# Refining an antibody Fv against a DUF5374 domain-containing protein

A lysine on one of the target's strands lay at the heart of this binding site, its positive charge surrounded by acidic antibody side chains. The target was a DUF5374 domain-containing protein from Pasteurellaceae. All structures and binding effects described here are computed estimates that would need confirming by experiment.

Target sequence: MINPIQKAESFSSVMIALMIFSLLYLSYSQWQSKQNQRSNFLYQQKQALQIAENQISLQMANHACEKSILRNGLRFDIACSQQQIKVNFPLGEVIIR

Starting Fv: VH: QVQLVQSGAEVKKPGASVKVSCKASGYTFTDYDMHWVRQAPGQGLEWMGEINFNLGNTNYNEKFNTRVTMTRDTSTSTVYMELSSLRSEDTAVYYCVLEPPSGYLPGLAYWGQGTTVTVSS VL: DIQLTQSPSFLSASVGDRVTITCSASTSVGRVEWYQQKPGKAPKLLIYTDTNLLSGVPSRFSGSGSGTEFTLTISSLQPEDFATYYCHQVEGKLHTFGQGTKLEIK

Predicted complex (target, then binder):
């Protein structure tokens, strides 16, 4: 049978291993979360840029800009001026001149 | 404080045209969109279209697209709405409505006093 | 074309009551605004971008919803709240008003 000192070392080794695996899991989970956030931002930014470019086409045809667009469950709010076109989305904004 | 002052009431015959003016003052922003909304007696609100004051670009409700023209005079801060080929169902109160640019009060924030247009034979 | 249907069209309530007005869109819409109109006067903006209370509007007013279903709630009616209420939607360049809800004193 395992003597008291060996039993304590074996239990300590298991606790250390669990702590190491927990830290690795947390590190991986944080990394994956950041990558998902970055991917979500780029997805929204791409759509917002396409929407902003569409506003340029409308202005060139002497039509007013759009105001608000719901696309793929995301709201894009558009503000057009003489100097710029701004499109706001949930995770950020794009501005073009 | 933003003020919108519209031209006075008009009585027109069917087939005529009406041109309503809206003079804006008291704002600090350099651009805005002017909307026109009408309300027939006892009825709800109906959006007619908009014009951007600086750019002059327009966006009309399809229902009115062939009959409505919106223009502006930047030197007098005045916006005009002209509705042609008038019918009796065009009898309504016509409101000009100022929408400020981003960073100010959003939406249809400032309303004129309304202009009553009556179309009768 | 986008239809906005308000429910109810008429509502009778007492001072102090909690009131909810619903605006249903035929398709998902970009944003909704709420307006109050008293007889003989121009409409007044209460709530913009679905849920945001305009400065100077009493806190008893609140907005909620997204997509196709939007609500305006008055938590405790006051005598000055008896009016007609309109929702208004914007999707792309398309603007639509609901038919209105007349709120009367009981």
């Amino acid at each position: 049978m395992i003597n008291p000192i060996q039993k304590a070392e074996s239990f300590s080794s298991v606790m250390i291993a669990l702590m190491i695996f927990s830290l690795l899991y947390l590190s991986y989970s944080q990394w994956q979360s950041k990558q998902n956030q970055r991917s979500n931002f780029l997805y929204q930014q791409k759509q917002a840029l396409q929407i902003a470019e569409n506003q340029i086409s409308l202005q060139m045809a002497n039509h007013a800009c759009e105001k608000s667009i719901l696309r793929n469950g995301l709201r894009f709010d558009i503000a057009c001026s003489q100097q710029q076109i701004k499109v706001n989305f949930p995770l950020g904004e794009v501005i073009i001149r | 404080q933003v003020q919108l002052v519209q031209s006075g009431a008009e009585v027109k015959k069917p087939g005529a045209s009406v041109k309503v003016s809206c003079k804006a003052s008291g704002y600090t922003f350099t651009d805005y969109d002017m909307h026109w909304v009408r309300q027939a007696p006892g009825q709800g609100l109906e959006w007619m279209g908009e014009i951007n004051f600086n750019l002059g670009n327009t966006n009309y409700n399809e229902k009115f697209n062939t009959r409505v023209t919106m223009t502006r005079d930047t030197s007098t801060s005045t916006v005009y709405m002209e509705l042609s080929s008038l019918r009796s169902e065009d009898t309504a109160v016509y409101y000009c409505v100022l929408e400020p640019p981003s960073g100010y009060l959003p939406g249809l924030a400032y309303w004129g006093q309304g202009t009553t247009v009556t179309v009768s034979s | 074309d986008i239809q906005l249907t308000q429910s109810p069209s008429f509502l009778s309530a007492s001072v102090g009551d909690r009131v909810t007005i619903t605006c249903s869109a035929s398709t998902s819409v970009g944003r909704v605004e709420w307006y109050q109109q008293k007889p003989g006067k121009a409409p007044k903006l209460l709530i913009y971008t679905d849920t945001n209370l305009l400065s100077g509007v009493p806190s008893r007013f609140s907005g909620s919803g997204s997509g196709t279903e939007f609500t305006l709630t008055i938590s405790s009616l006051q005598p000055e709240d008896f009016a007609t209420y309109y929702c208004h939607q914007v999707e792309g360049k398309l603007h639509t008003f609901g038919q209105g809800t007349k709120l009367e004193i009981k």

HC and LC mark the antibody's heavy and light chains, each numbered sequentially. At the start, target Lys67 formed salt bridges with HC Asp33, Glu50 and Glu99. LC Arg31 paired with target Asp77, and LC Asp50 with target Arg75. Each design was built on, and compared with, the best so far, called the template.

## Design 1: HC asparagine 57 to tyrosine, LC serine 28 to glutamate, LC arginine 31 to isoleucine

With these substitutions in place, the target was predicted to be engaged less well than by the template. No reliable pose emerged. HC Asn57, in CDR-H2, had hydrogen-bonded to the backbone of target His63, and isoleucine could not reproduce the salt bridge of LC Arg31. Either change may have mattered.

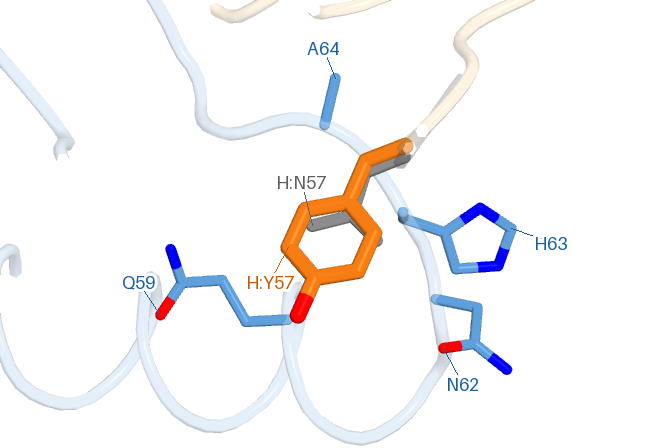
HC asparagine 57 to tyrosine near target Asn62, His63 and Ala64, with the old side chain gray, the new one orange and target residues blue. Each close-up shows one of several predicted models, with close polar atoms joined by dashes; the text goes by what most predictions agree on, which may be fewer bonds.

## Design 2: HC asparagine 57 to tyrosine, LC valine 29 to aspartate, LC histidine 95 to leucine

Introducing this set lowered predicted binding, and the pose was uncertain. LC Val29 and His95 had only grazed target Leu70 and Lys67, respectively. The bulky tyrosine, shared with design 1, was a suspect but was never tested alone.

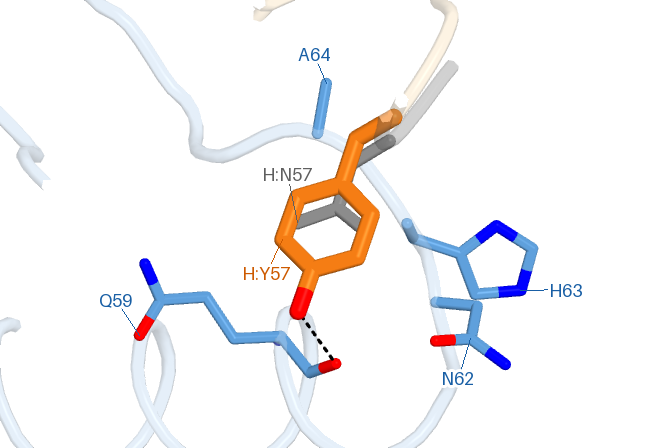
HC asparagine 57 to tyrosine beside target Gln59, Asn62, His63 and Ala64.

## Design 3: HC asparagine 57 to isoleucine, LC glycine 92 to lysine

This variant was predicted to bind far less tightly than the template, and could not be placed with confidence. Isoleucine lacks asparagine's hydrogen-bonding amide. LC Gly92, in CDR-L3, had bonded backbone to backbone with target Lys67 and Ser68, where another positive charge may have been unwelcome.

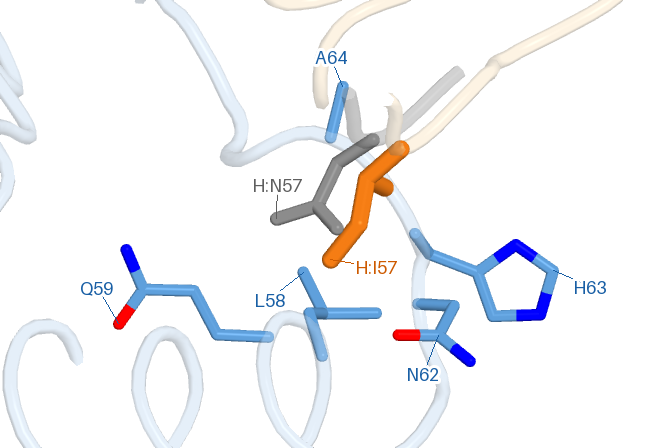
HC asparagine 57 to isoleucine, overlaid on the template's pose near target Asn62, His63 and Ala64.

## Design 4: HC leucine 55 to alanine, LC threonine 49 to alanine, LC glutamate 91 to proline

With these changes, modelled engagement was far worse, leaving no dependable pose. HC Leu55 had rested against target Gln82, while LC Thr49 was peripheral. LC Glu91 had hydrogen-bonded to the backbone of target Leu70; proline cannot do the same and may have distorted CDR-L3.

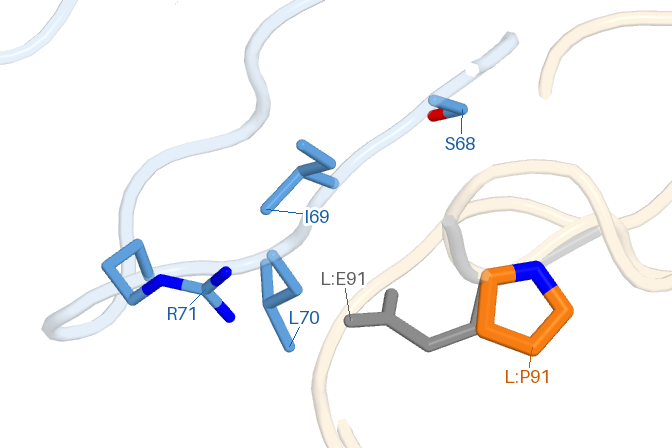
LC glutamate 91 to proline, overlaid on the template's pose near target Ile69 and Leu70.

## Design 5: HC aspartate 31 to glutamate, HC tyrosine 104 to glutamate, HC leucine 105 to phenylalanine

Introducing these substitutions raised predicted binding, and this design became the template. In CDR-H1, HC Asp31 had only brushed the target, whereas Glu31 packed against target Ser81 and hydrogen-bonded to the Gln82 backbone. Its longer reach plausibly helped. The two CDR-H3 positions made no steady contact before or after, though indirect effects were possible.

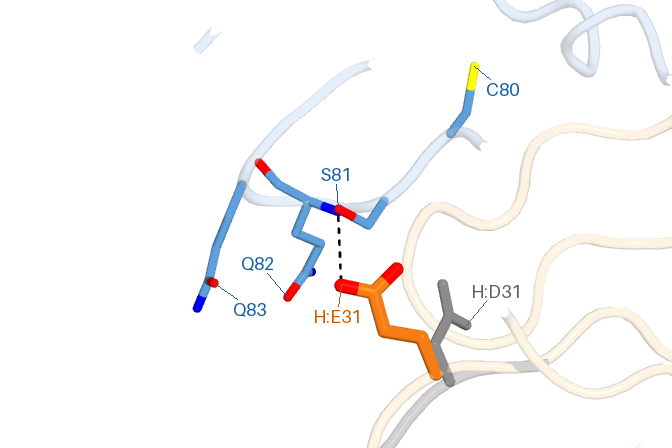
HC aspartate 31 to glutamate beside target Ser81 and Gln82.

## Design 6: HC threonine 58 to asparagine, HC glutamate 104 to aspartate, LC glycine 30 to glutamate

This variant was expected to bind far less tightly, and its placement was unresolved. HC Thr58 had shared a backbone hydrogen bond with target Ala64, while HC Glu104 had no lasting contact. LC Gly30, in CDR-L1, lay near target Ser68, Leu70 and Arg75, perhaps with little room for a side chain.

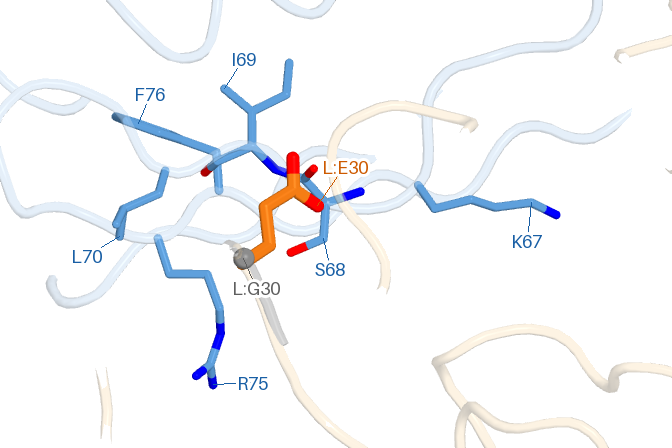
LC glycine 30 to glutamate, overlaid on the template's pose near target Ser68, Leu70 and Arg75.

## Design 7: HC leucine 55 to arginine, HC proline 106 to isoleucine

With this pair in place, predicted engagement improved, and both were carried forward. HC Leu55 had touched target Gln82; the long, polar Arg55 instead packed against helical Gln59 and hydrogen-bonded to its backbone. HC Ile106 made no steady contact, but neighbouring Phe105 now lay against target Asp77, Ile78 and Ala79, possibly because removing proline freed the loop. The backbone bond of HC Thr58 was lost.

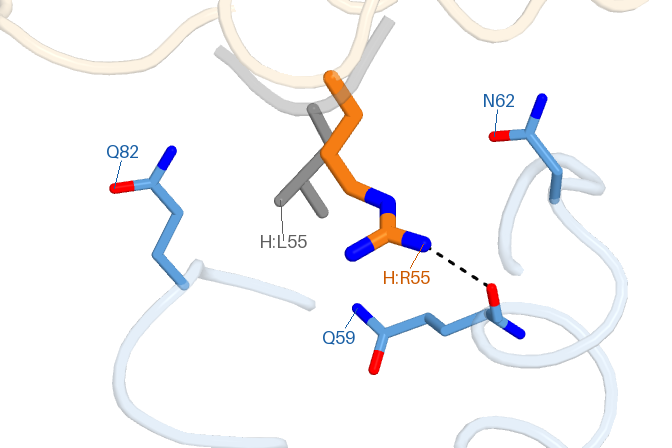
HC leucine 55 to arginine with target Gln59, Asn62 and Gln82.

## Design 8: HC asparagine 54 to leucine, LC glycine 92 to histidine

Introducing these left predicted binding about the same, so the template stayed. HC Leu54 packed against target Gln82, which asparagine had only skimmed. LC His92 kept the backbone bonds, hydrogen-bonded to target Glu66 and touched Ile69, so this position could accommodate a side chain. Lost packing by LC Arg31 and Lys93 may have offset the gains.

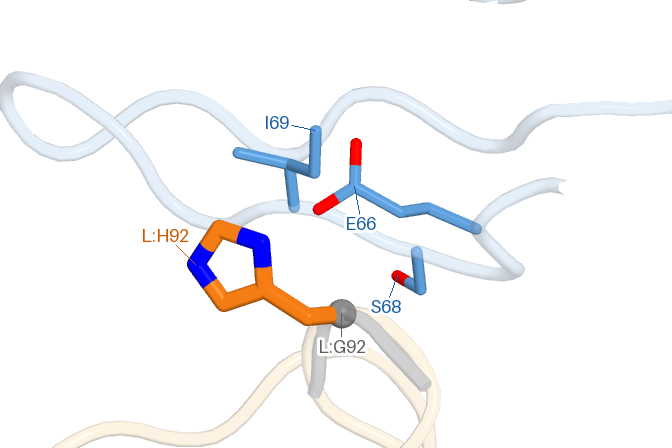
LC glycine 92 to histidine beside target Glu66, Ser68 and Ile69.

## Design 9: HC histidine 35 to phenylalanine, HC phenylalanine 105 to isoleucine, LC threonine 49 to tyrosine

This variant was predicted to bind far less tightly. HC Ile105 lost the ring's packing on target Asp77, Ile78, Ala79 and Asn88, suggesting that a branched side chain covered this surface poorly. LC Tyr49 gained contact with target Asp77, but LC Arg31 lost a bond to the Lys67 backbone. HC position 35 remained marginal.

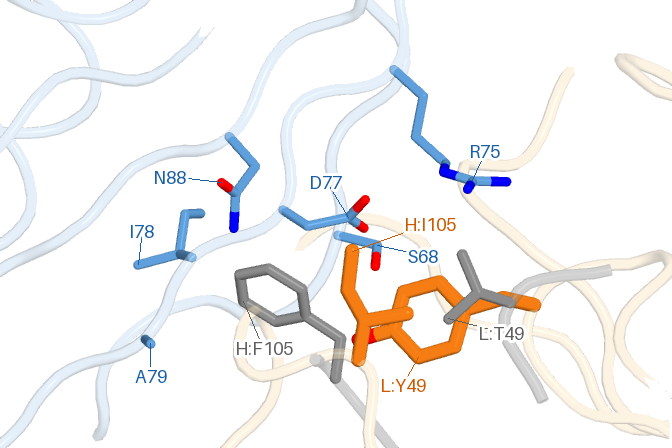
HC phenylalanine 105 to isoleucine and LC threonine 49 to tyrosine around target Asp77, Ile78 and Ala79.

## Design 10: HC asparagine 57 to serine, HC glutamate 99 to aspartate, LC glycine 30 to arginine

With these substitutions, computed engagement was far poorer and no trustworthy pose was found. Shorter side chains may have weakened the HC Glu99 salt bridge to target Lys67 and the HC Asn57 packing on Asn62 and His63. Both charges had now fared badly at LC position 30, hinting at crowding, though neither was tested alone.

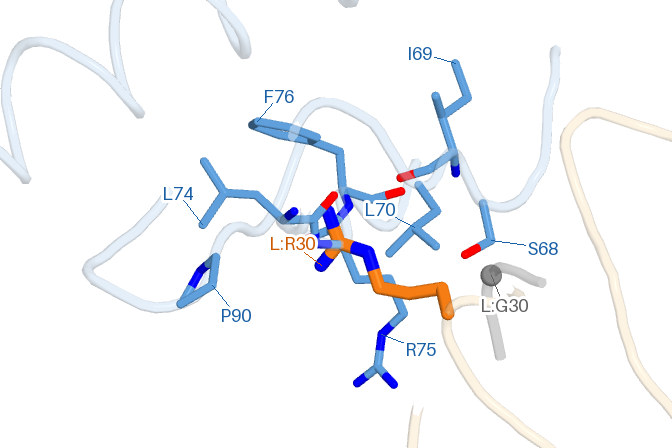
LC glycine 30 to arginine, overlaid on the template's pose near target Ser68, Leu70 and Arg75.

## Design 11: HC arginine 55 to isoleucine, HC asparagine 57 to threonine, LC lysine 93 to histidine

Introducing this trio sharply lowered predicted binding. HC Ile55, unable to hydrogen-bond through its side chain, left target Gln59 for Gln82, although HC Thr57 still packed on the adjacent loop. LC Lys93 had stretched along target Ala64, Cys65 and Glu66; the shorter histidine scarcely reached Glu66.

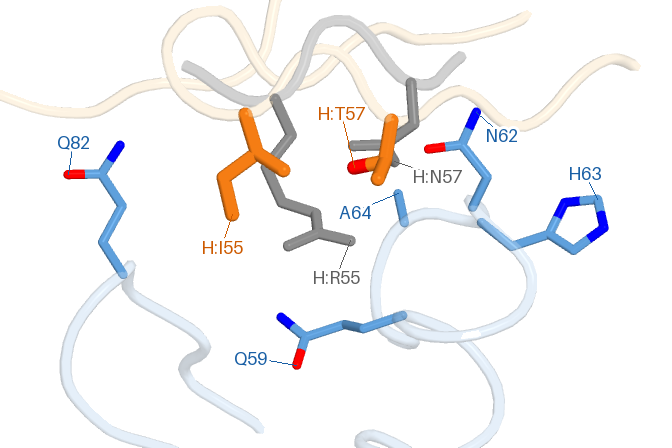
HC asparagine 57 to threonine and HC arginine 55 to isoleucine near target Gln59, Asn62, His63 and Gln82.

## Design 12: HC glutamate 31 to aspartate, HC arginine 55 to lysine, HC phenylalanine 105 to leucine

This variant was modelled as binding far less tightly. HC Asp31 kept glutamate's contacts, so length alone could not explain design 5. HC Lys55 hardly met target Gln59, and HC Leu105 retained only Asp77. The guanidinium group and aromatic ring thus seemed the likelier losses.

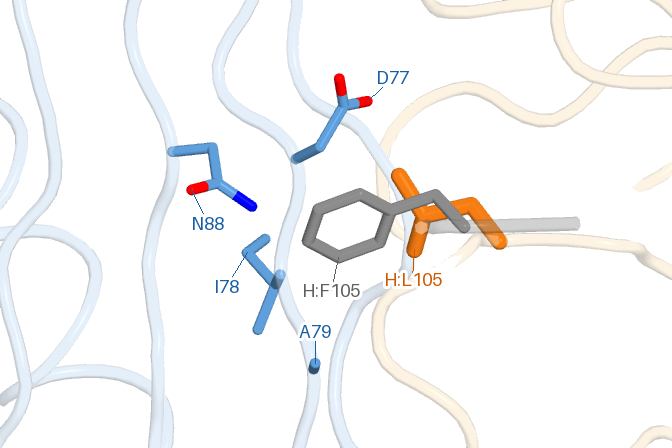
HC phenylalanine 105 to leucine with target Asp77, Ile78, Ala79 and Asn88.

## Design 13: HC glycine 103 to glutamate, HC phenylalanine 105 to tyrosine, LC arginine 31 to lysine

With these in place, the target was predicted to be engaged less well. HC Glu103 gained a salt bridge to target Lys86, but HC Tyr105 made no steady contact, so an aromatic ring did not guarantee packing. LC Lys31 kept the salt bridge to target Asp77 while losing arginine's Lys67 backbone bond and Ser68 packing.

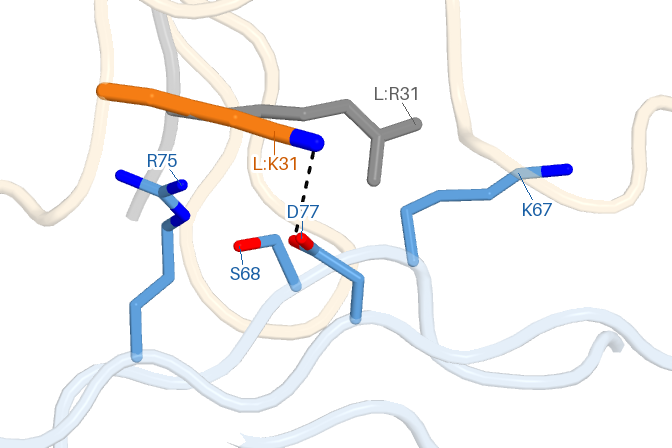
LC arginine 31 to lysine with target Lys67, Ser68, Arg75 and Asp77.

## Design 14: HC glutamate 31 to arginine, LC lysine 93 to arginine

Introducing both arginines greatly reduced predicted binding. HC Arg31 lost contact with target Ser81 and Gln82, probably because it cannot accept a backbone hydrogen bond as a carboxylate can. LC Arg93 stayed on the target loop, exchanging Ala64 for His63.

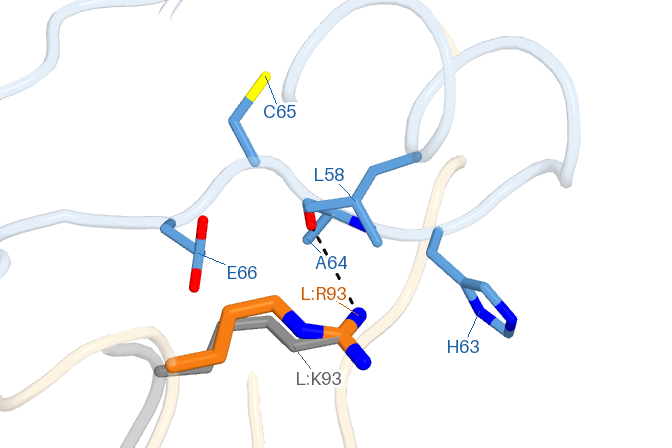
LC lysine 93 to arginine along target His63, Ala64, Cys65 and Glu66.

## Design 15: HC glutamate 31 to methionine, HC asparagine 54 to serine

This variant was expected to bind less tightly. HC Met31 preserved the packing on target Ser81 and Gln82 but lost the hydrogen bond, again pointing to the carboxylate. HC Ser54, like asparagine, only brushed target Gln82.

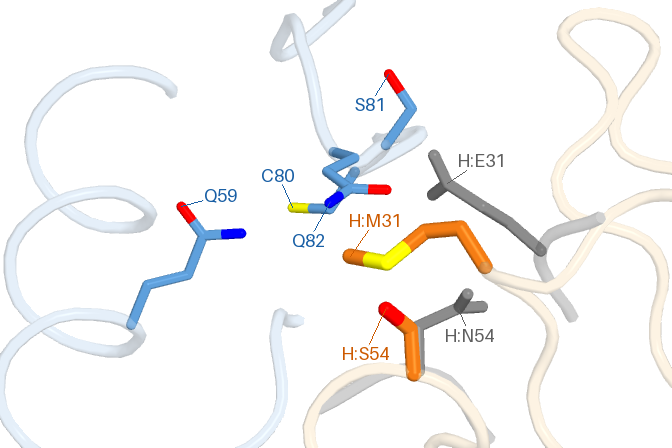
HC glutamate 31 to methionine and HC asparagine 54 to serine near target Ser81 and Gln82.

## Design 16: HC proline 100 to leucine, LC valine 29 to methionine, LC glutamate 91 to methionine

With these substitutions, predicted engagement improved, and all were kept. LC Met91 traded glutamate's backbone hydrogen bond for packing on target Ile69 and Leu70, a plausible hydrophobic match. LC Met29 remained peripheral. HC Leu100 made no steady contact, but nearby HC Pro101 reached target Ser81, and HC Gly103 and Phe105 reached Lys86, suggesting that CDR-H3 had resettled. HC Asn57 and LC Arg31 lost some packing.

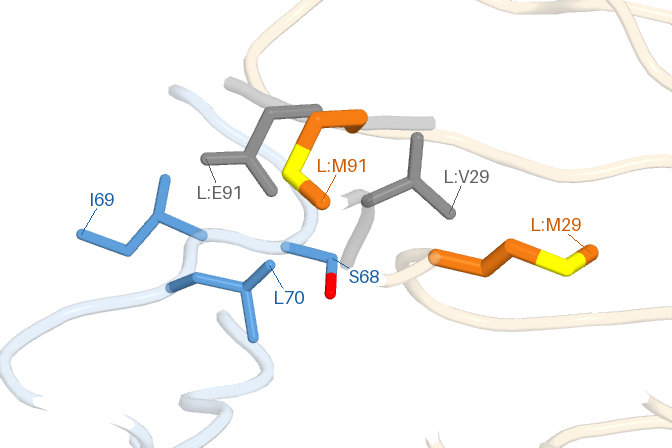
LC glutamate 91 to methionine and LC valine 29 to methionine beside target Ile69 and Leu70.

## The best design and what the target wants

Design 16, which also carried the substitutions of designs 5 and 7, was best overall. It had a confidently modelled interface and was predicted to bind far better than the starting Fv.

Final Fv: VH: QVQLVQSGAEVKKPGASVKVSCKASGYTFTEYDMHWVRQAPGQGLEWMGEINFNRGNTNYNEKFNTRVTMTRDTSTSTVYMELSSLRSEDTAVYYCVLELPSGEFIGLAYWGQGTTVTVSS VL: DIQLTQSPSFLSASVGDRVTITCSASTSMGRVEWYQQKPGKAPKLLIYTDTNLLSGVPSRFSGSGSGTEFTLTISSLQPEDFATYYCHQVMGKLHTFGQGTKLEIK

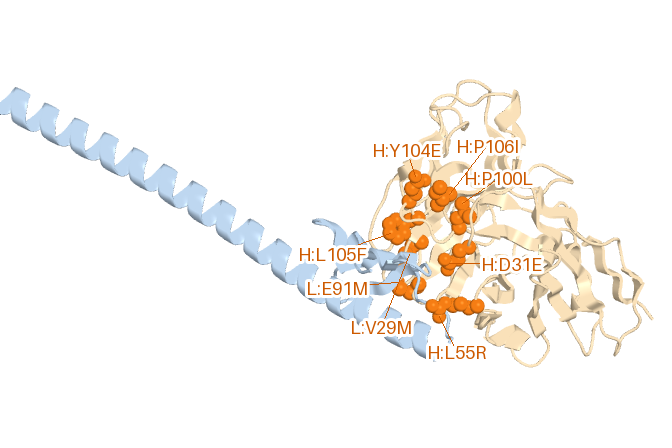
The final complex, with the target pale blue, the binder pale orange and side chains that differ from the start as orange spheres.

Substitutions always came in groups, so individual preferences remained inferences. The predictions favored acids at HC 33, 50 and 99 around target Lys67, aspartate at LC 50 opposite Arg75, and arginine at LC 31 by Asp77. Around this charged core, they favored a carboxylate at HC 31 for target Gln82, arginine at HC 55 for Gln59, and lysine at LC 93 along Ala64 to Glu66. Packing was best served by phenylalanine at HC 105 over target Asp77 to Ala79, and methionine at LC 91 against Ile69 and Leu70.

The predictions argued against replacing HC Asn57, adding charged side chains at LC 30, or placing proline at LC 91 or lysine at LC 92. Even conservative swaps of HC Arg55, HC Phe105 or LC Arg31 lost contacts, in designs predicted to bind less well.